**Computed Trials of a Nanobody Against the Bacterial Protein CL676_08670**

The target was the UPF0235 protein CL676_08670, from Bacteria; the sequence shown may be one domain of it. The UPF label marks a protein family whose function had not been characterized when it was named. The binder was a nanobody, a single antibody domain that reaches its target mainly through three loops, CDR1, CDR2 and CDR3. The structures and outcomes reported here were all computed; none was measured in an experiment. Residues are numbered sequentially along each chain, not by an antibody scheme.

Target sequence: MKKVKVQVKPNSKHESVELGPSGEYLVRVNAPPVEGKANERVQALLAKHFGVAKSRVRLKTGGKSKLKIFEIDLE

Starting design: QVQLQESGGGLVQAGGSLRLSCTTSGLTFSDYSLSWFRQAPGEEREFVGAIYGVGGSTDYADSVKGRFTISRDNAKNTFYLQMNSLKTEDTAVYYCAASRRLNVTPAELYEYWGQGTQVTVSS

The predicted pose of the binder on its target:
């Protein structure tokens, strides 16, 4: 299990994942900041980045309001 | 100090195959989208495909799916475009490019570019 810290930028024209200098991911999604929608897109983009099925990426929640923790099952 | 250089372009008959190489320096492959674009005379640059992420996920334009394959060799700092079943419509200058933003396809989001290599497919 790997835990990653993610800052989510909703309502973005171009979806992307970027690894920041302190090890946190900035994830831009083309989805509104409404219940579940942005998080579902983040899940999909992280799964693609790590090369795993989407079901292996789970929102763990916690931390600060803008900063989320996702858990990645790499095995 | 990120640098990219294409090689392997040339003239090939329709139905043939060609492999392009992009030799890189100054980047870590898992931190970048590594992409191929192409541009025919009088047209805009067109996304061809990308390889990115820790897992090496790939995406392709619909026009090349099933015919082109992107791969990478981290030990050689090189990524490749294998082009099979080539058509005259594939004639273009091919560019390799890199972006720190993963999972992106618009050309304007790519910071680093090679100089291009010509691929000409004759009938």

The target's site combined a helix, strands and loops. The helix supplied Leu45, Lys48, His49 and Phe50; the strands supplied Ser16, Val17, Glu18, Leu19 and Arg28; the loops supplied His14, Glu15 and Gly51. It therefore offered greasy patches, exposed backbone and charges of both signs.

In the starting model, the binder's CDR2 lay against the helix. Its Tyr52 hydrogen-bonded to and packed on Lys48, Val54 and Gly55 each made a backbone-to-backbone hydrogen bond with His49, Val54 also packed on Phe50, Ser57 contacted Lys48, and Asp59 formed a salt bridge with Lys48. CDR3 covered the strands and the loop beside them. There Leu102 paired with Val17 through the backbone and packed on Val17 and His49, Arg101 and Val104 packed on Ser16, and Pro106 and Leu109 packed on His14.

Each trial below was compared with the working design, meaning the best-ranked version up to that point.

Trial 1. The replacement was G53T, in the binder's CDR2. It ranked far worse than the working design, which stayed unchanged. Gly53 had made only marginal contact with the target's His49, and with threonine in its place the model gave no trustworthy placement of the binder, so no new contacts can be described. A likely reason is size: glycine has no side chain, and threonine adds bulk where the loop passes close to the helix.

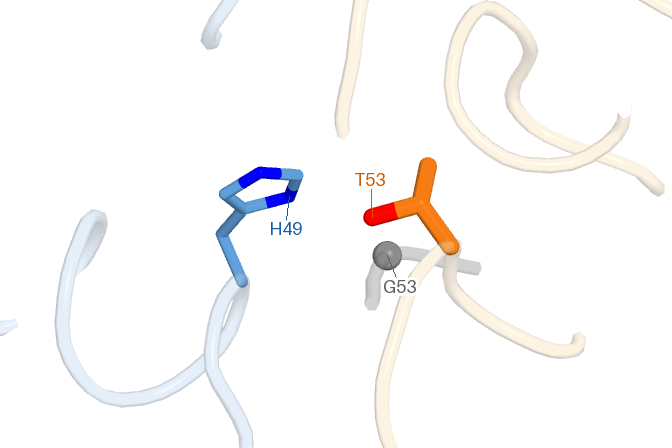
Close-up of G53T laid onto the earlier design's pose, with the old side chain in gray, the new one in orange and the target's His49 in blue. The close-ups each come from a single predicted structure, whose polar contacts are dashed; the discussion ignores those that don't recur across predictions.

Trial 2. L109F was tested next, near the far end of the binder's CDR3. The variant ranked better and became the working design. Leu109 had packed on the target's His14, and Phe109 did the same. Elsewhere, the side chain of the binder's Arg100 gained a hydrogen bond to the backbone of Leu19, while Val104 lost its packing on Ser16 and Pro106 its packing on His14. The flat aromatic ring of phenylalanine may suit the histidine ring better than leucine does, though the shifts nearby could also have contributed.

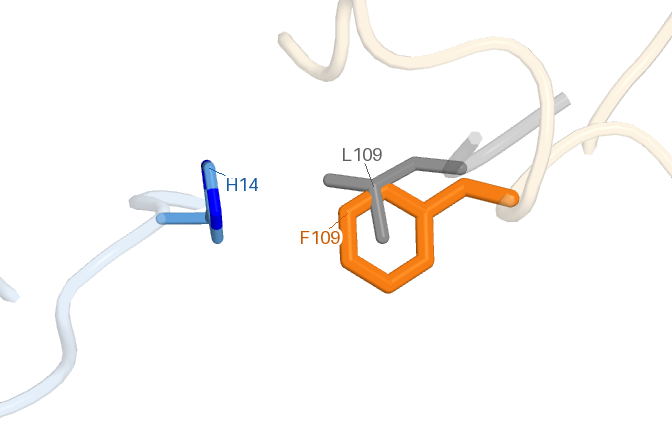
Close-up of L109F with the target's His14.

Trial 3. Two replacements were made together, D31N in CDR1 and L102I in CDR3. The pair ranked far better, and both were carried forward. Residue 31 grazed the target's Leu19 before and after. Ile102 kept the backbone hydrogen bond with Val17 and the packing on it, but gave up Leu102's packing on His49. Around them, the binder's Arg100 came to pack on Glu18, and the side chain of Asn103 gained hydrogen bonds to Lys48 and to the backbone of Glu15; Ser57 stopped packing on Lys48 but kept its hydrogen bond to that residue's backbone. The new polar contacts in CDR3 probably account for part of the gain. Which of the two replacements brought them about cannot be told.

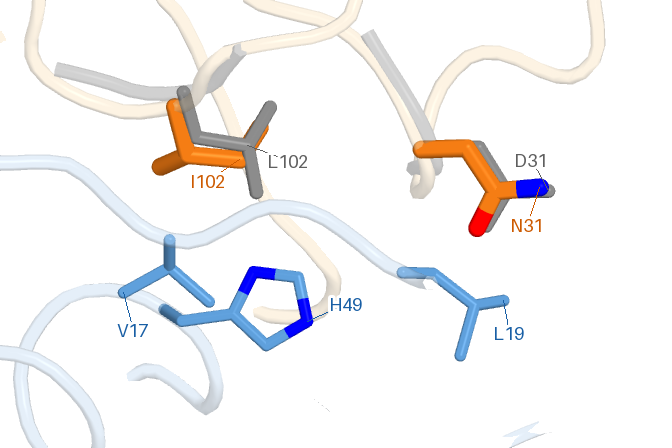
Close-up of L102I and D31N with the target's Val17, Leu19 and His49.

Trial 4. In CDR2, the replacement was G55R. This version ranked worse, and the working design was kept. Gly55 had held a backbone-to-backbone hydrogen bond with the target's His49. Arg55 lost it, packing instead on Phe50 and Gly51 and reaching the backbone of Leu74 with a side-chain hydrogen bond. The new contacts apparently did not make up for the lost one, and a long, charged side chain may fit poorly where glycine had sat.

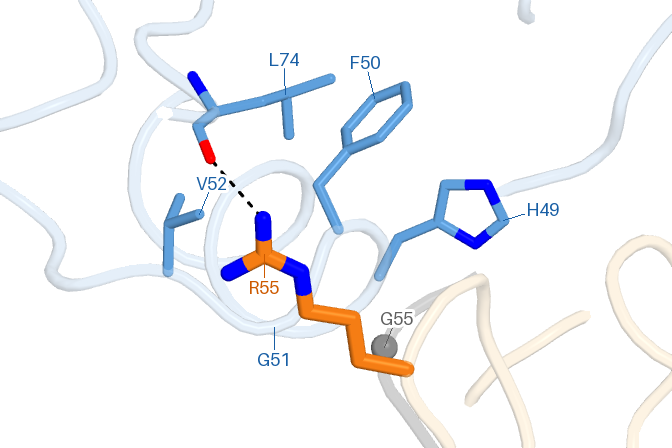
Close-up of G55R with the target's His49, Phe50, Gly51, Val52 and Leu74.

Trial 5. This trial combined G55Y in CDR2 with I102V in CDR3. The double variant ranked far worse and was dropped. Before the change, Gly55 bonded to His49 through the backbone, and Ile102 both bonded to Val17 through the backbone and packed on it. Afterwards the binder could not be placed with confidence. Tyrosine's bulk at position 55 is a plausible cause, since isoleucine to valine is a small change, but the two were not separated.

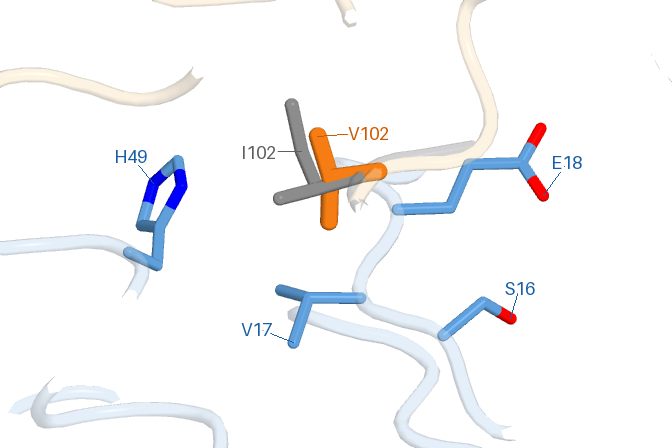
Close-up of I102V laid onto the earlier design's pose, with the target's Ser16, Val17, Glu18 and His49.

Trial 6. I102D put an acidic residue at the same CDR3 position. The outcome was far worse, and Ile102 was retained. The isoleucine had packed on the target's Val17 alongside its backbone hydrogen bond; for the aspartate version, no reliable pose emerged. A charged side chain is a poor partner for a greasy valine, which probably explains much of the drop.

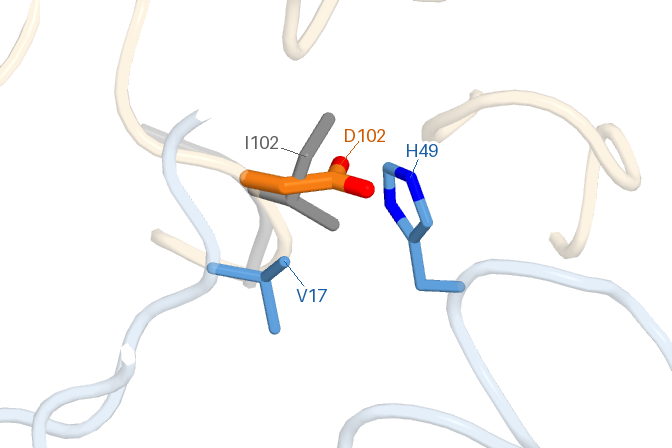
Close-up of I102D with the target's Val17 and His49.

Trial 7. G53T returned, this time on the newer working design and together with S57R, also in CDR2. The pair ranked far worse, so neither was kept. Gly53 had only skimmed His49, whereas the side chain of Ser57 had hydrogen-bonded to the backbone of Lys48. The model found no dependable arrangement for the variant. G53T had already ranked far worse alone on the starting design, so it may be enough to explain the result. Arginine near the like-charged Lys48 could have added to the trouble, but S57R was never seen by itself.

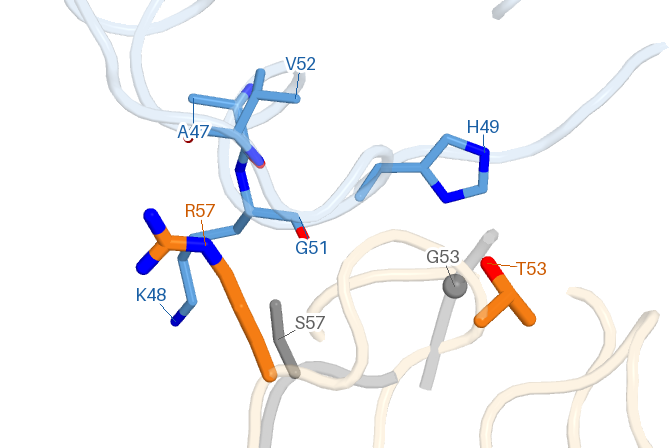
Close-up of S57R and G53T laid onto the earlier design's pose, with the target's Ala47, Lys48, His49, Gly51 and Val52.

Trial 8. The replacements were F29L in CDR1 and V54A in CDR2. Together they ranked worse, and the working design stood. Residue 29 had no steady contact with the target in either version. Ala54 kept the backbone hydrogen bond with His49 and the packing on Phe50, but lost Val54's packing on His49. Nearby, Tyr52 lost its hydrogen bond to Lys48, while Ser57 regained packing on Lys48 and Ile102 packed on His49. Alanine's smaller greasy surface may be the weakness, but the part played by F29L is unknown.

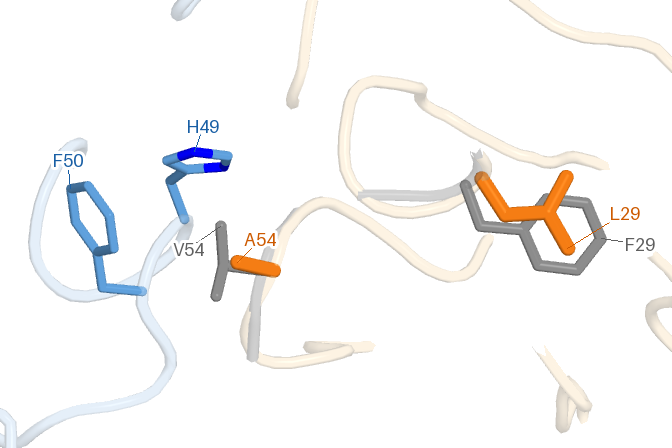
Close-up of V54A and F29L with the target's His49 and Phe50.

Trial 9. Y52L in CDR2 was paired with N103R in CDR3. The result ranked far worse, and both were set aside. Tyr52 had hydrogen-bonded to and packed on Lys48; Asn103 had packed on Leu45 and used its side chain to hydrogen-bond to Lys48 and to the backbone of Glu15. With both changed, the predicted pose could not be trusted. Arginine's positive charge close to Lys48 is one possible cause, but this trial alone could not say which replacement did the harm.

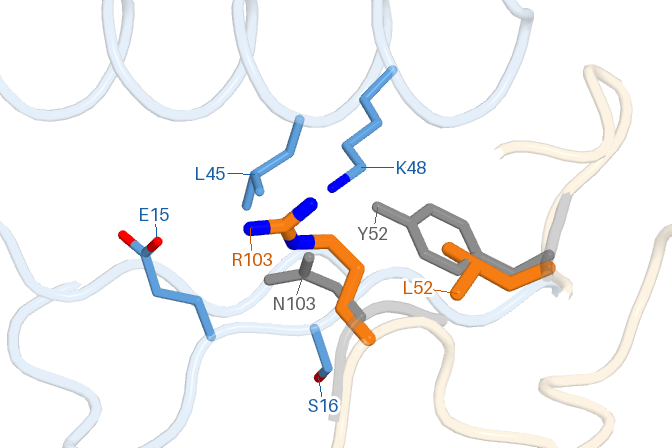
Close-up of N103R and Y52L with the target's Glu15, Ser16, Leu45 and Lys48.

Trial 10. V54L, in CDR2, was tested alone. It ranked about level with the working design and was not adopted. Leu54 kept the backbone hydrogen bond with the target's His49 and the packing on Phe50, though not the packing on His49. Valine and leucine are both greasy and similar in size, which fits the near-equal ranking.

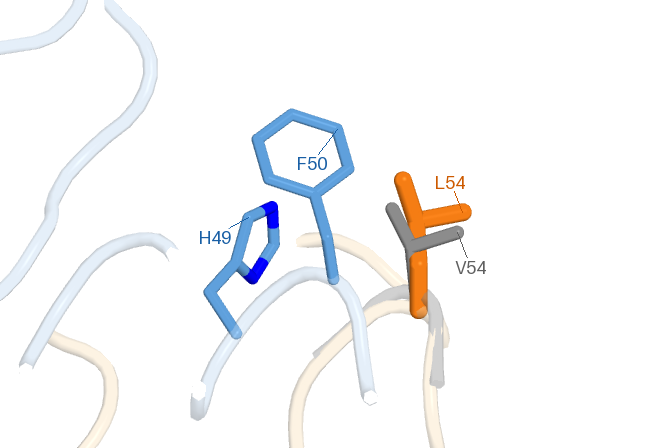
Close-up of V54L with the target's His49 and Phe50.

Trial 11. The replacement Y52T shortened the side chain at CDR2 position 52. It ranked far worse, so Tyr52 remained. The tyrosine had both hydrogen-bonded to and packed on Lys48, but Thr52 hardly met that lysine at all. Threonine is probably too small to cover the long lysine side chain.

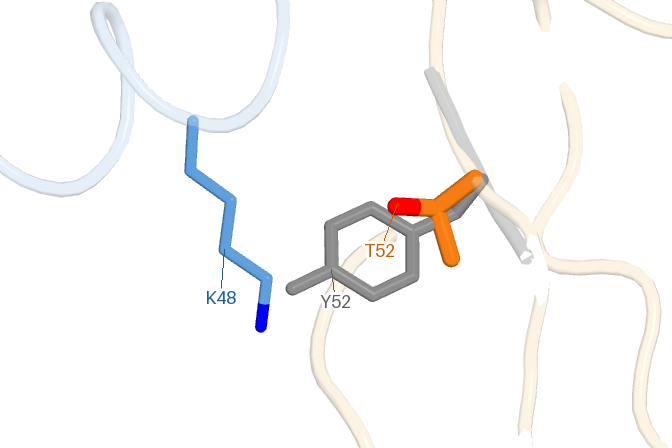
Close-up of Y52T with the target's Lys48.

Trial 12. G53N in CDR2 and I102F in CDR3 were made together. The pair ranked far worse, and the working design was unchanged. Gly53 had touched His49 only lightly, and Ile102 had bonded to Val17 through the backbone and packed on it. No credible pose was obtained for the variant. Both replacements add bulk, which may be the common problem, but their effects cannot be divided.

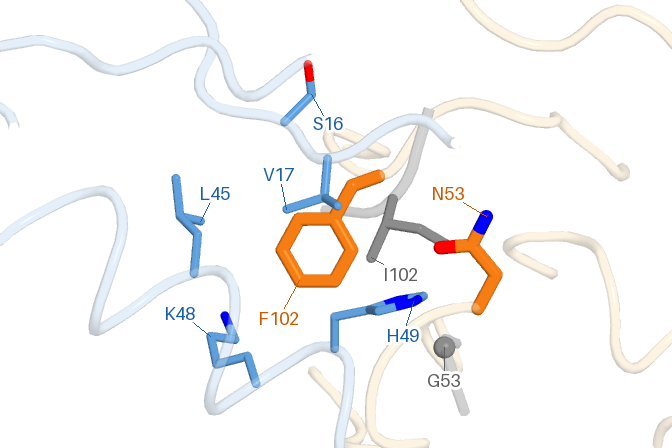
Close-up of I102F and G53N laid onto the earlier design's pose, with the target's Ser16, Val17, Leu45, Lys48 and His49.

Trial 13. R101I exchanged a charged CDR3 residue for a greasy one. It came out far worse and was not kept. Arg101 had hydrogen-bonded to Ser16 and packed on both Ser16 and Arg28, despite having the same charge as Arg28. With isoleucine, the prediction lost its footing. The isoleucine side chain cannot form a hydrogen bond, so the polar link to Ser16 could not be replaced, and this apparently outweighed any relief from the like charges.

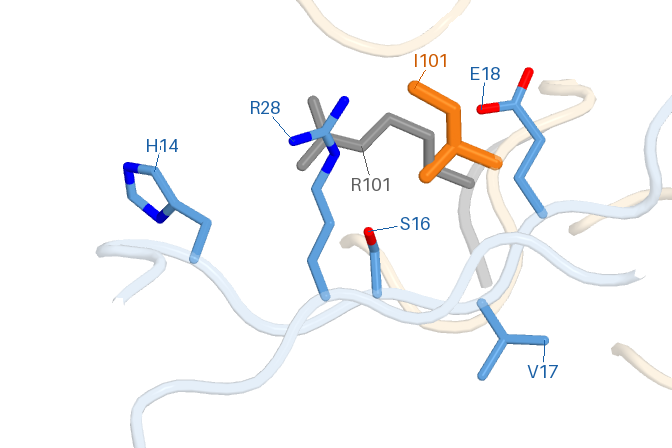
Close-up of R101I with the target's His14, Ser16, Val17, Glu18 and Arg28.

Trial 14. Y52L was tried again, now without N103R. It ranked better and was carried forward. Leu52 gave up the tyrosine's hydrogen bond to Lys48 but kept packing on it. A greasy side chain can rest on the hydrocarbon part of a lysine, and that contact seems to matter more here than the hydrogen bond, in keeping with the poor ranking of the small threonine. The result also places the failure of trial 9 on N103R, or on its combination with Y52L, and not on Y52L alone.

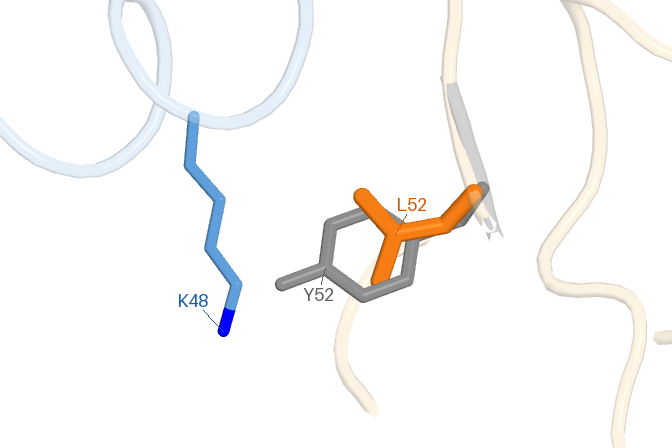
Close-up of Y52L with the target's Lys48.

Trial 15. V54P and G55R, neighbors in CDR2, were replaced together. The double variant ranked far worse and was rejected. Val54 and Gly55 had each held a backbone-to-backbone hydrogen bond with His49, and Val54 had packed on His49 and Phe50. The altered loop gave no pose worth reading. Proline stiffens the backbone, a doubtful choice where the backbone does the bonding, but G55R had already ranked worse alone in trial 4, so the share due to V54P is open.

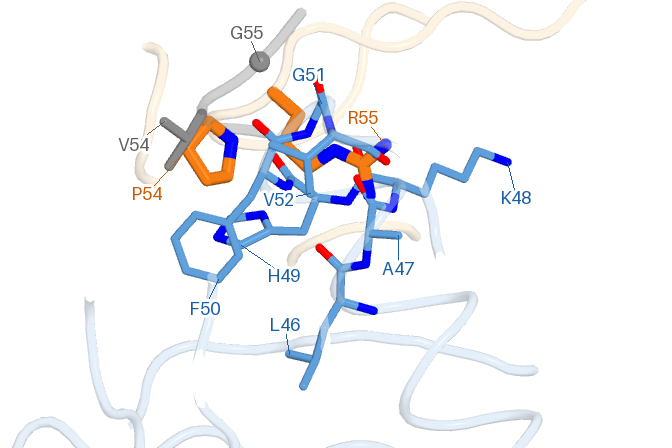
Close-up of G55R and V54P laid onto the earlier design's pose, with the target's Leu46, Ala47, Lys48, His49, Phe50, Gly51 and Val52.

Trial 16. G55R was then made alone on the working design that carried Leu52. It ranked far worse, and Gly55 stayed. The glycine's backbone hydrogen bond with His49 was again at stake, and this time the model offered no firm placement for the arginine. The size and charge of arginine remain the likeliest objection. The contacts do not show why the drop was larger than in trial 4.

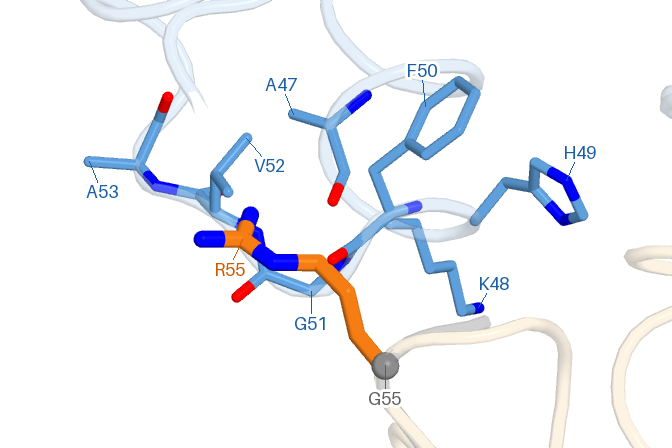
Close-up of G55R laid onto the earlier design's pose, with the target's Ala47, Lys48, His49, Phe50, Gly51, Val52 and Ala53.

The best design overall was the one reached in trial 14. It differed from the starting design by D31N, Y52L, L102I and L109F, and it ranked far better. Its interface was predicted with confidence, and it included a salt bridge between the binder's Arg100 and the target's Glu18.

Final design: QVQLQESGGGLVQAGGSLRLSCTTSGLTFSNYSLSWFRQAPGEEREFVGAILGVGGSTDYADSVKGRFTISRDNAKNTFYLQMNSLKTEDTAVYYCAASRRINVTPAEFYEYWGQGTQVTVSS

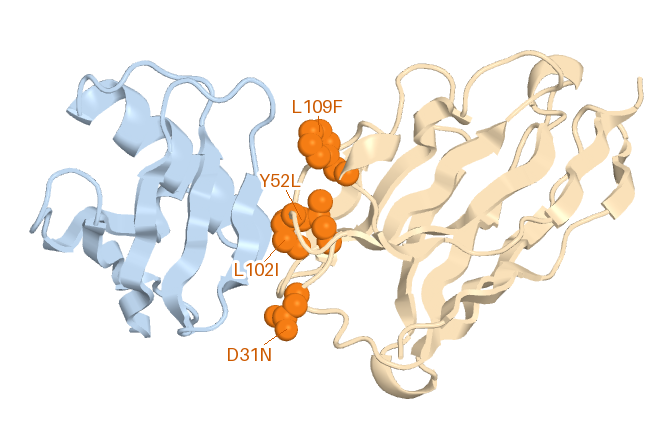
The whole final complex, with the target in pale blue, the binder in pale orange and the side chains that differ from the start as orange spheres.

Taken together, the predictions favor a binder that lays CDR2 along the target's helix and CDR3 along its strands. In CDR2, position 52 calls for a greasy side chain large enough to cover Lys48: leucine ranked above tyrosine, and threonine fell far behind. Position 54 suits valine or leucine, which pack on Phe50 while the backbone bonds to His49; alanine and proline appeared only in poorer pairs. Glycine is favored at 55, where arginine failed twice alone, and at 53, where threonine failed alone and asparagine failed in a pair. Ser57 and Asp59 both served Lys48, but Asp59 was never varied and S57R was tried only beside G53T.

In CDR3, position 102 favors a medium-sized greasy residue against Val17. Isoleucine was carried forward, though its gain was shared with D31N; aspartate should be avoided, while valine and phenylalanine were never tested alone. Arg101 is worth keeping for Ser16, and Arg100, though never varied, for Glu18 and Leu19. Asn103 links Glu15 and Lys48, and arginine there looks unwise. An aromatic residue at 109 is favored against His14. The main things to avoid are bulk at the CDR2 glycines, acidic charge facing Val17, and the loss of the polar contact with Ser16.